A phenylalanine on a helix of the target, cradled by both helices of the starting minibinder, is the landmark of this site. The target is the endoribonuclease YbeY from Planctomycetaceae. All structures and outcomes here are computed, and none has been checked by experiment.

Target sequence: MIDIEITDHQSIASIDPKPIQTLLKHVFETEGFPEAEISIALVDNQQIHKVNRDFLNHDYPTDVISFVLNGSEDSVSHNHDHADPDFPEPLIGEVIVSVETAAGMAAENNWCIASEVLLYCLHGSLHLCGYDDLVASERNRMRERERFYLLPLGLDPQVDPSD

Starting binder: QSDRAVVAIYPRILRRARGRNAVVVPWDYRGRPVVNEGDGAEVLRRMREALAAYLARLRRQARQ

Predicted structure:
């Protein structure tokens, strides 16, 4: 079972959770995670700034912070892109998304805020699936995957590959 | 205002993290990954402490 809980803690914009839940369920199924327990928190810049500052030593807001919680002390599943089909582990994570940052970036990219929020939710969820974007080749693959899920919806995220 | 994040977000993260390791991945303005210098277990430990301190403060206020 894929359980996606979305909690709205902000008043920047009205965000419909249903398109987010629909897309992410499709993503987790397609990426090979038939069981998932995922929480999305929609916040403003003050809230995400506090998390960044207090726990990550970043004294600024940001767009997304992902908590990848798939691993356990005895599990190896967090070392794979996909779950082991013989011994599946559930996908477990939290994604914190700033709707306020999304509003600014949406204006710069000629998107609506809801589409930018959807991109942030997708990006964070791909980290939960084992994608990474620190190394250029992995980042390119992640950007291609983002387009894979968004282009059928008529959305081009225009997220540049790393230089 | 900042206390809202503690009340609403941290308990949910900590509940899901029970018995699990964490990898924390910030994304900096659509494109540049940010290296998390702290280890995820330390992030969760600090979050538990912040939540405990907040709840202790609420209990003191309620007894007045």
């Amino acid at each position: 079972m894929i359980d996606i809980e979305i909690t709205d803690h902000q008043s920047i914009a009205s965000i419909d959770p249903k398109p987010i839940q629909t897309l992410l369920k499709h993503v987790f199924e397609t990426e090979g995670f038939p069981e998932a327990e995922i929480s999305i928190a929609l916040v403003d810049n003050q809230q995400i700034h506090k998390v960044n500052r207090d726990f990550l030593n970043h004294d600024y807001p940001t767009d997304v912070i992902s908590f990848v919680l798939n691993g356990s002390e005895d599990s190896v599943s967090h070392n794979h892109d996909h779950a082991d089909p013989d011994f599946p582990e559930p996908l477990i994570g939290e994604v914190i998304v700033s709707v306020e940052t999304a509003a600014g970036m949406a204006a710069e990219n000629n998107w609506c805020i809801a589409s930018e929020v959807l991109l942030y939710c997708l990006h964070g969820s791909l980290h939960l699936c084992g994608y990474d974007d620190l190394v250029a080749s992995e980042r390119n693959r992640m950007r291609e995957r983002e387009r894979f899920y968004l282009l059928p919806l008529g959305l081009d995220p225009q997220v540049d590959p790393s230089d | 205002q900042s206390d809202r994040a503690v009340v609403a977000i941290y308990p949910r993260i900590l509940r899901r993290a029970r018995g699990r390791n964490a990898v924390v991945v910030p994304w900096d303005y659509r494109g540049r990954p940010v290296v998390n210098e702290g280890d995820g277990a330390e992030v969760l430990r600090r979050m538990r402490e912040a939540l405990a301190a907040y709840l202790a403060r609420l209990r003191r206020q309620a007894r007045q």

That phenylalanine is Phe55. The binder's first helix also lies across the target's sheet, and its short strand pairs with target Val64, Ser66 and Val68. Each step makes substitutions in the template, the best design so far.

## Step 1: Two alanines

I13A/V34A comes out far behind in the prediction, with no reliable pose. Binder Ile13 rests on target Phe67 and Glu94, and binder Val34 on target His58; alanine probably leaves these surfaces uncovered.

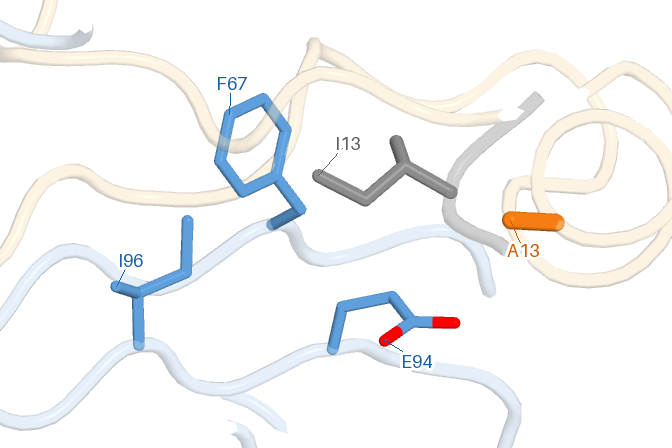
I13A overlaid on the template's pose (old side chain gray, new orange), with target Phe67, Glu94 and Ile96 in blue. In every panel, a dashed line is a polar contact in that particular model; the description keeps to bonds found in a majority of the models.

## Step 2: Strand and loop

V25Q/V35F/N36M is predicted to impair binding, and the pose becomes uncertain. Binder Val25 pairs with target Ser66 and touches target His127, a setting that may disfavor polar, flexible glutamine. The other replaced residues only graze the target.

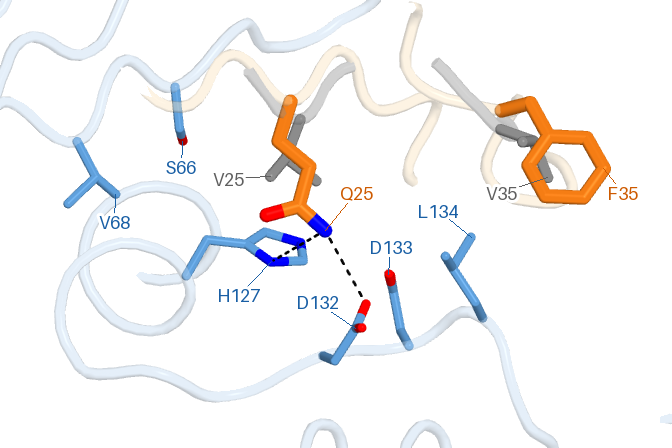
V25Q/V35F near target Ser66, His127 and Leu134.

## Step 3: Around the tryptophan

With W27S/D28G/P33A, the modelled interaction gets weaker and no clear pose emerges. Serine can hardly reproduce binder Trp27's packing against target Val64, Leu119, Tyr120 and His123. The other substitutions may also cost contacts, with target Tyr60, Asp133 and Leu134.

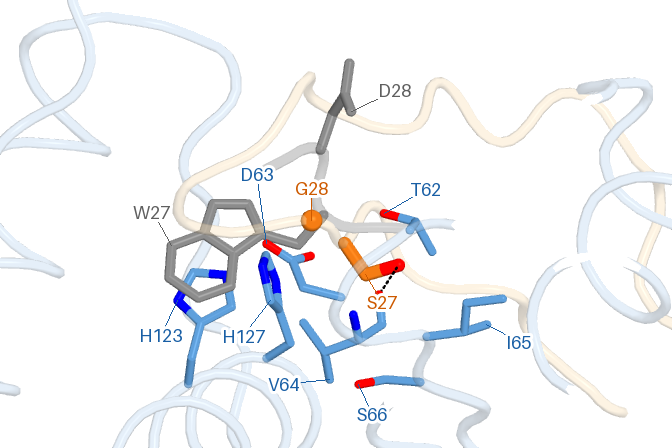
W27S/D28G beside target Asp63, Val64 and His123.

## Step 4: Positions 4 and 29

R4N/Y29W is predicted to destabilize the complex, leaving its geometry unresolved. Binder Arg4 and Tyr29 hydrogen-bond to the target backbone at His9 and Pro61 respectively, bonds the replacements may be unable to make.

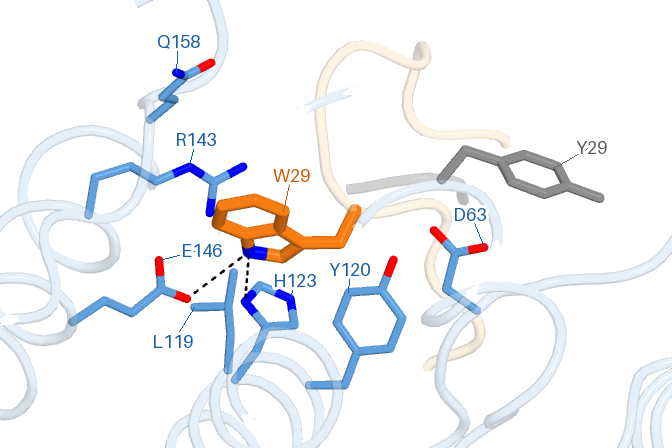
Y29W near target Asp63, Leu119 and Tyr120.

## Step 5: The second helix

R46K/M47L comes out ahead in the prediction and becomes the template. Both positions still touch target Phe55, though leucine lacks methionine's contact with target Phe67. Elsewhere a few contacts lapse, while binder Ser2 gains a hydrogen bond and Asp3 a salt bridge to target Lys50, so the benefit may be indirect.

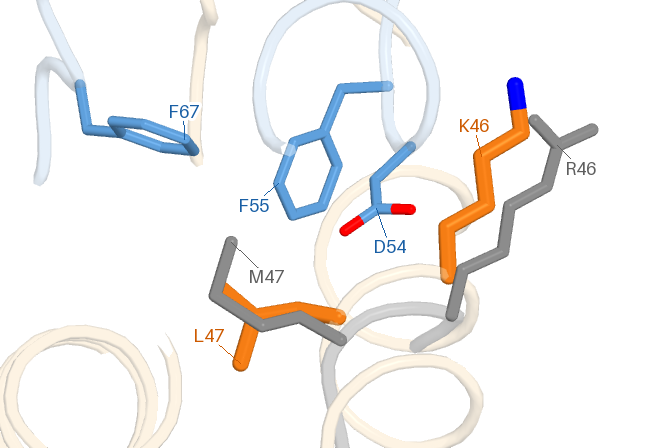
R46K/M47L beside target Asp54, Phe55 and Phe67.

## Step 6: Loops flanking the strand

A22P/R30Y/V35P/G38R is predicted to improve binding and is carried forward. Binder Tyr30 gives up arginine's salt bridge to target Glu116 and finds no steady partner, but binder Arg38 makes a new one with target Asp132. The prolines only brush the target and may stiffen the loops.

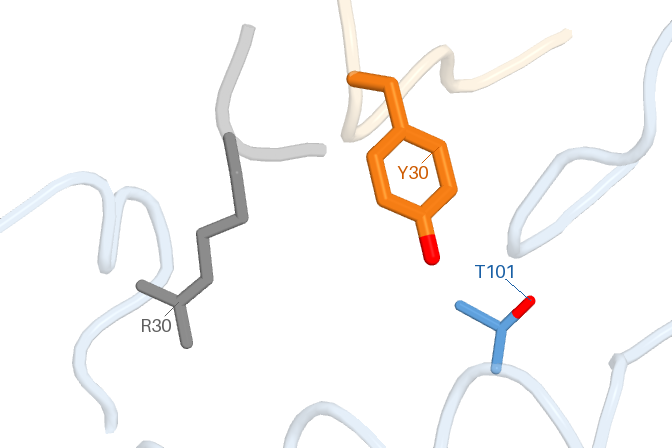
R30Y near target Thr101, with the old binder overlaid on the new pose.

## Step 7: Two charged residues

R16V/E37F makes the modelled interaction much weaker, with no dependable pose. Binder Arg16 forms a salt bridge with target Glu5 and a hydrogen bond with target Ser39, and a valine side chain can supply neither. Binder Glu37 hardly meets the target.

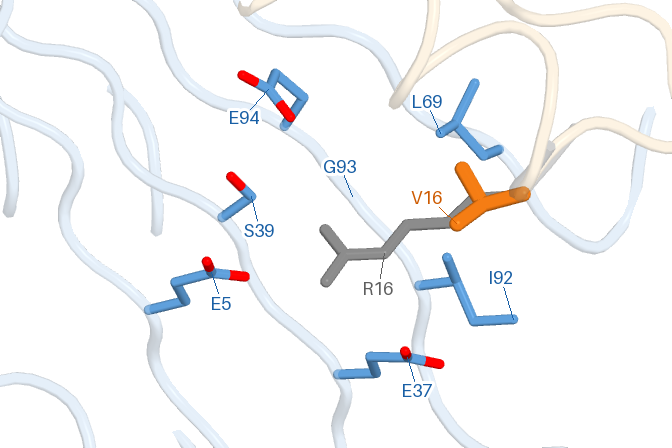
R16V facing target Glu5, Ser39 and Ile92.

## Step 8: Positions 47 and 57

L47F/R57S is predicted to impair binding severely, and the binder cannot be placed with confidence. Serine removes a positive charge near target Lys50, which ought to help, but a rigid ring replacing binder Leu47 may crowd target Phe55.

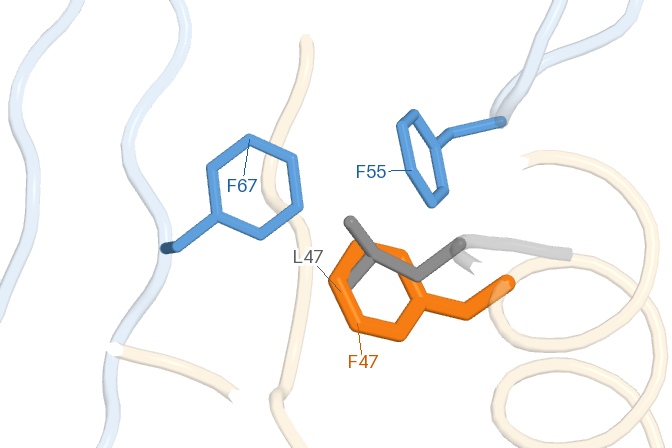
L47F overlaid on the template's pose, beside target Phe55 and Phe67.

## Step 9: Longer hydrophobic side chains

I9M/V25L falls far behind in the prediction. Binder Met9 still touches target Ala41 but trades target His9 and Glu94 for Ile96. Binder Leu25 keeps its contacts and adds target Val68, while binder Arg12 loses its hydrogen bond to target Thr7. These modest shifts do not explain so large a drop.

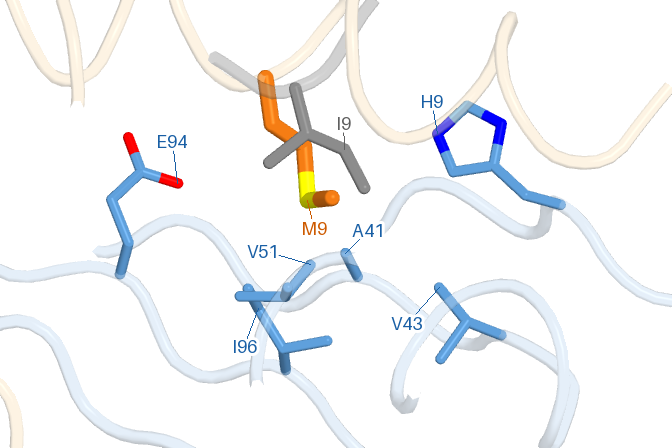
I9M among target His9, Ala41, Glu94 and Ile96.

## Step 10: Positions 30 and 33

Y30L/P33V is predicted to destabilize the complex greatly, and no firm pose remains. The contacts explain little: binder Tyr30 has no steady partner, and binder Pro33 touches target Leu134. Losing proline may loosen the loop.

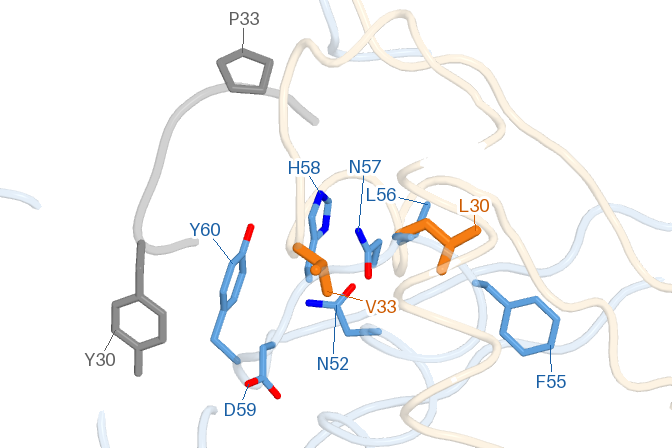
Y30L/P33V overlaid on the template's pose, near target Leu56, His58 and Tyr60.

## Step 11: Both helices

For R16W/L47I, the modelled interaction gets far weaker and the placement is doubtful. Tryptophan, like valine earlier, cannot replace binder Arg16's salt bridge to target Glu5. Isoleucine may also fit differently against target Phe55.

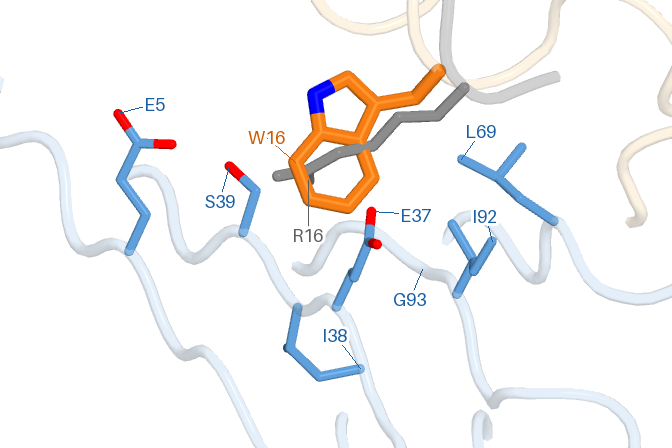
R16W facing target Glu5, Glu37 and Ser39.

## Step 12: Amino terminus and loop

S2T/G19Q/N21Y lands well behind in the prediction, without a credible pose. Binder Ser2 hydrogen-bonds to target Lys50, as threonine could, and binder Gly19 and Asn21 merely skim the target, so the contacts give no clear cause.

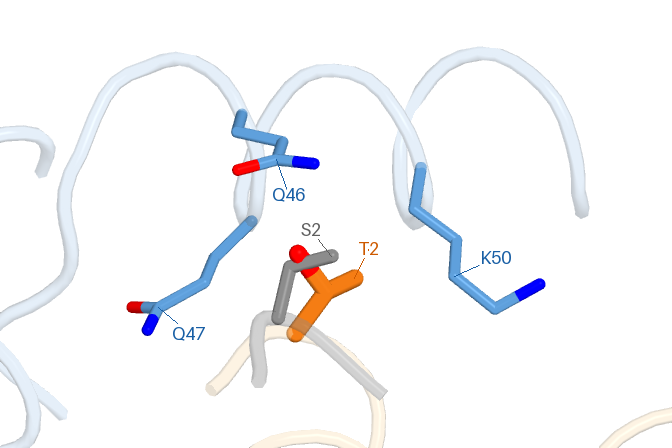
S2T beside target Gln46, Gln47 and Lys50.

## Step 13: Positions 24 and 29

V24L/Y29R is predicted to stabilize the complex and enters the template. Binder Leu24 keeps valine's contacts with target Phe55, Leu56 and Phe67 and also reaches Ile65. Binder Arg29 retains the backbone bond to target Asp63, lies along target Met105, Leu119 and Tyr120, and forms a salt bridge with target Glu116. Fuller packing, charge pairing or both could be responsible.

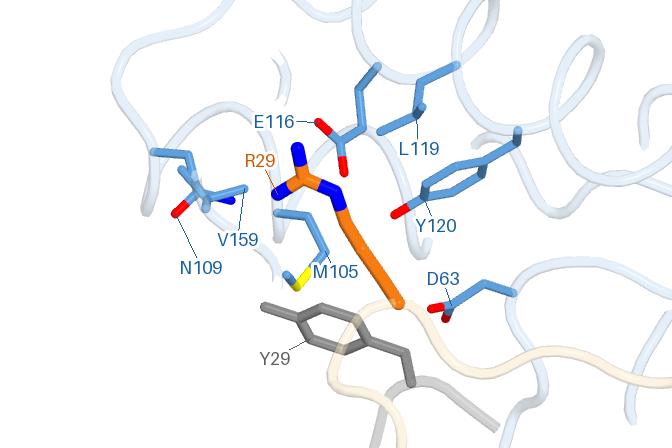
Y29R among target Asp63, Glu116, Leu119 and Tyr120.

## Step 14: Strand, loop and helix

L24P/D28N/K46R/L47M sharply impairs predicted binding and leaves the pose undefined. Proline lacks an amide hydrogen and probably distorts the strand while sacrificing binder Leu24's packing. The helix substitutions also reverse step 5.

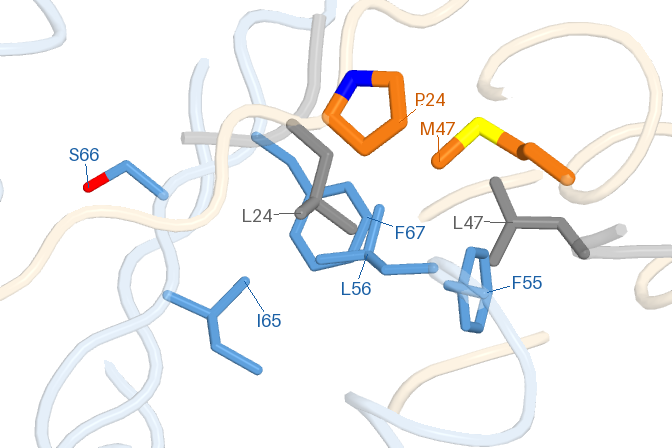
L24P/L47M near target Phe55, Ile65 and Phe67.

## Step 15: Positions 2, 10 and 43

S2H/Y10V/V43L comes out behind in the prediction. Binder His2 loses serine's contacts, including the hydrogen bond to target Lys50. Binder Val10 still touches target Phe55 but lacks tyrosine's reach to target Val51 and hydroxyl bond to target Asp54. Binder Leu43 stays on target Phe67, so the lost polar contacts seem the likelier cause.

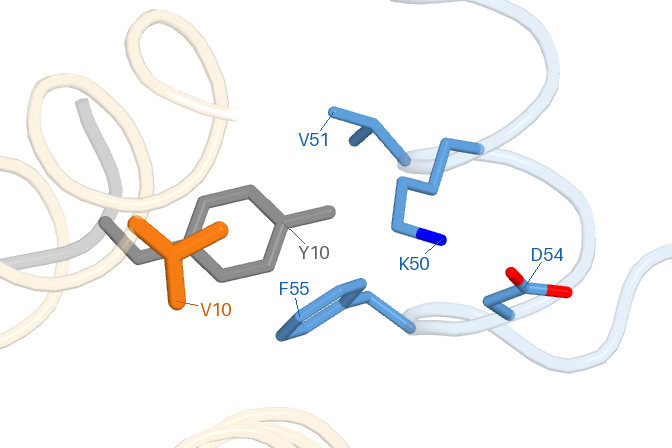
Y10V beside target Val51, Asp54 and Phe55.

## Step 16: Three loop positions

With N21S/G31D/N36P, the modelled interaction gets stronger, and the substitutions are kept. Binder Ser21 makes a backbone hydrogen bond with target Gly71 that asparagine lacks in the template. Binder Asp31 and Pro36, like their predecessors, scarcely engage the target. The loops may settle differently, since binder Trp27 and Tyr30 gain hydrogen bonds to target Thr62 and Asn109 respectively.

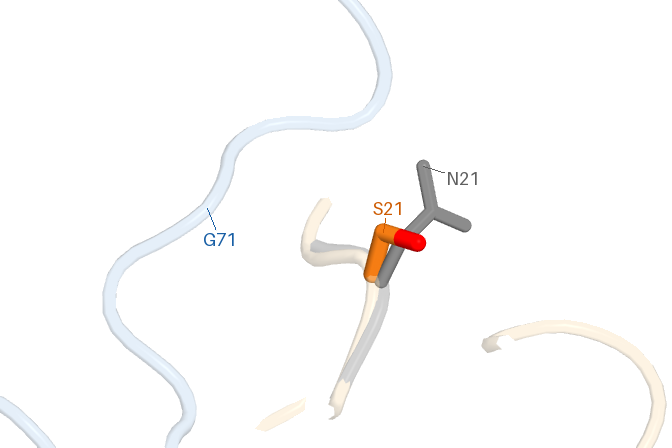
N21S next to target Gly71.

## Step 17: First helix and loops

R12K/G19H/R20Y/D28Q is predicted to destabilize the complex heavily, with no trustworthy pose. Binder Arg12 links target Thr7 and Glu94, which lysine may not manage, and tyrosine cannot keep binder Arg20's salt bridge to target Glu89. Replacing binder Gly19 may also disturb its backbone bond to target Glu73.

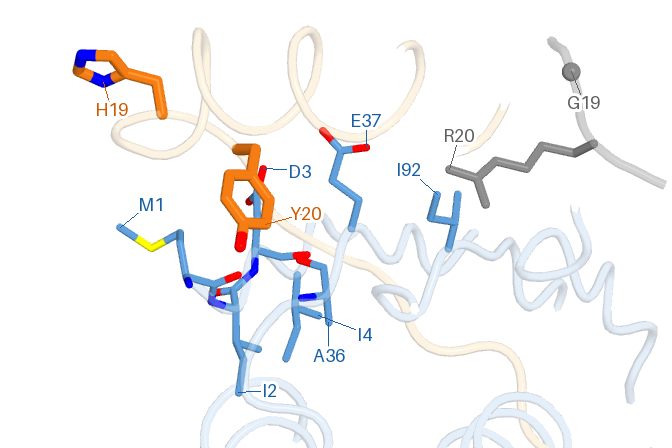
G19H/R20Y overlaid on the template's pose, near target Asp3, Glu37 and Ile92.

## What the target wants

The best design is the template from step 16, far ahead of the start in the prediction. It combines R46K/M47L, A22P/R30Y/V35P/G38R, V24L/Y29R and N21S/G31D/N36P.

Final binder: QSDRAVVAIYPRILRRARGRSPVLVPWDRYDRPVPPERDGAEVLRKLREALAAYLARLRRQARQ

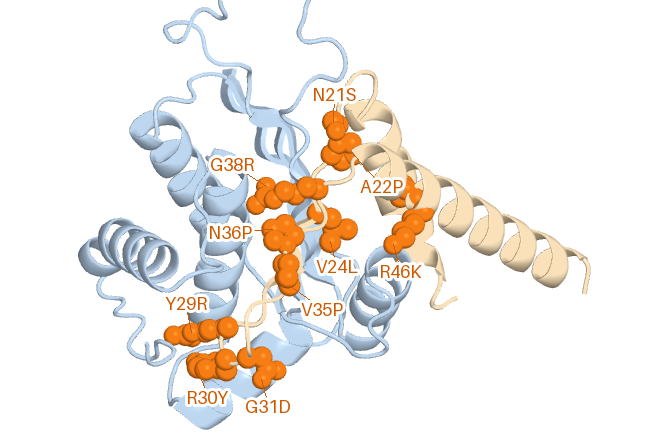
The final complex, target pale blue and binder pale orange, with side chains that differ from the start as orange spheres.

Because substitutions always come in groups here, preferences at single positions are inferences. The predictions favor a binder strand paired with the target's Val64 to Val68 edge, carrying leucine at 24, valine at 25 and tryptophan at 27. Around target Phe55 and Phe67 they favor aliphatic side chains at binder 13, 43 and 47, with binder Tyr10 reaching target Asp54.

They also favor arginines at binder 12, 16, 20, 29 and 38, facing target Glu94, Glu5, Glu89, Glu116 and Asp132 respectively, while binder Asp3 complements target Lys50.

The models argue against shrinking binder Tyr10, Ile13 or Trp27, removing the charge at 16, or putting proline or glutamine in the strand. Extra hydrophobic reach needs care too: leucine at 24 accompanies a predicted gain, whereas methionine at 9, leucine at 25 and phenylalanine at 47 accompany large predicted losses.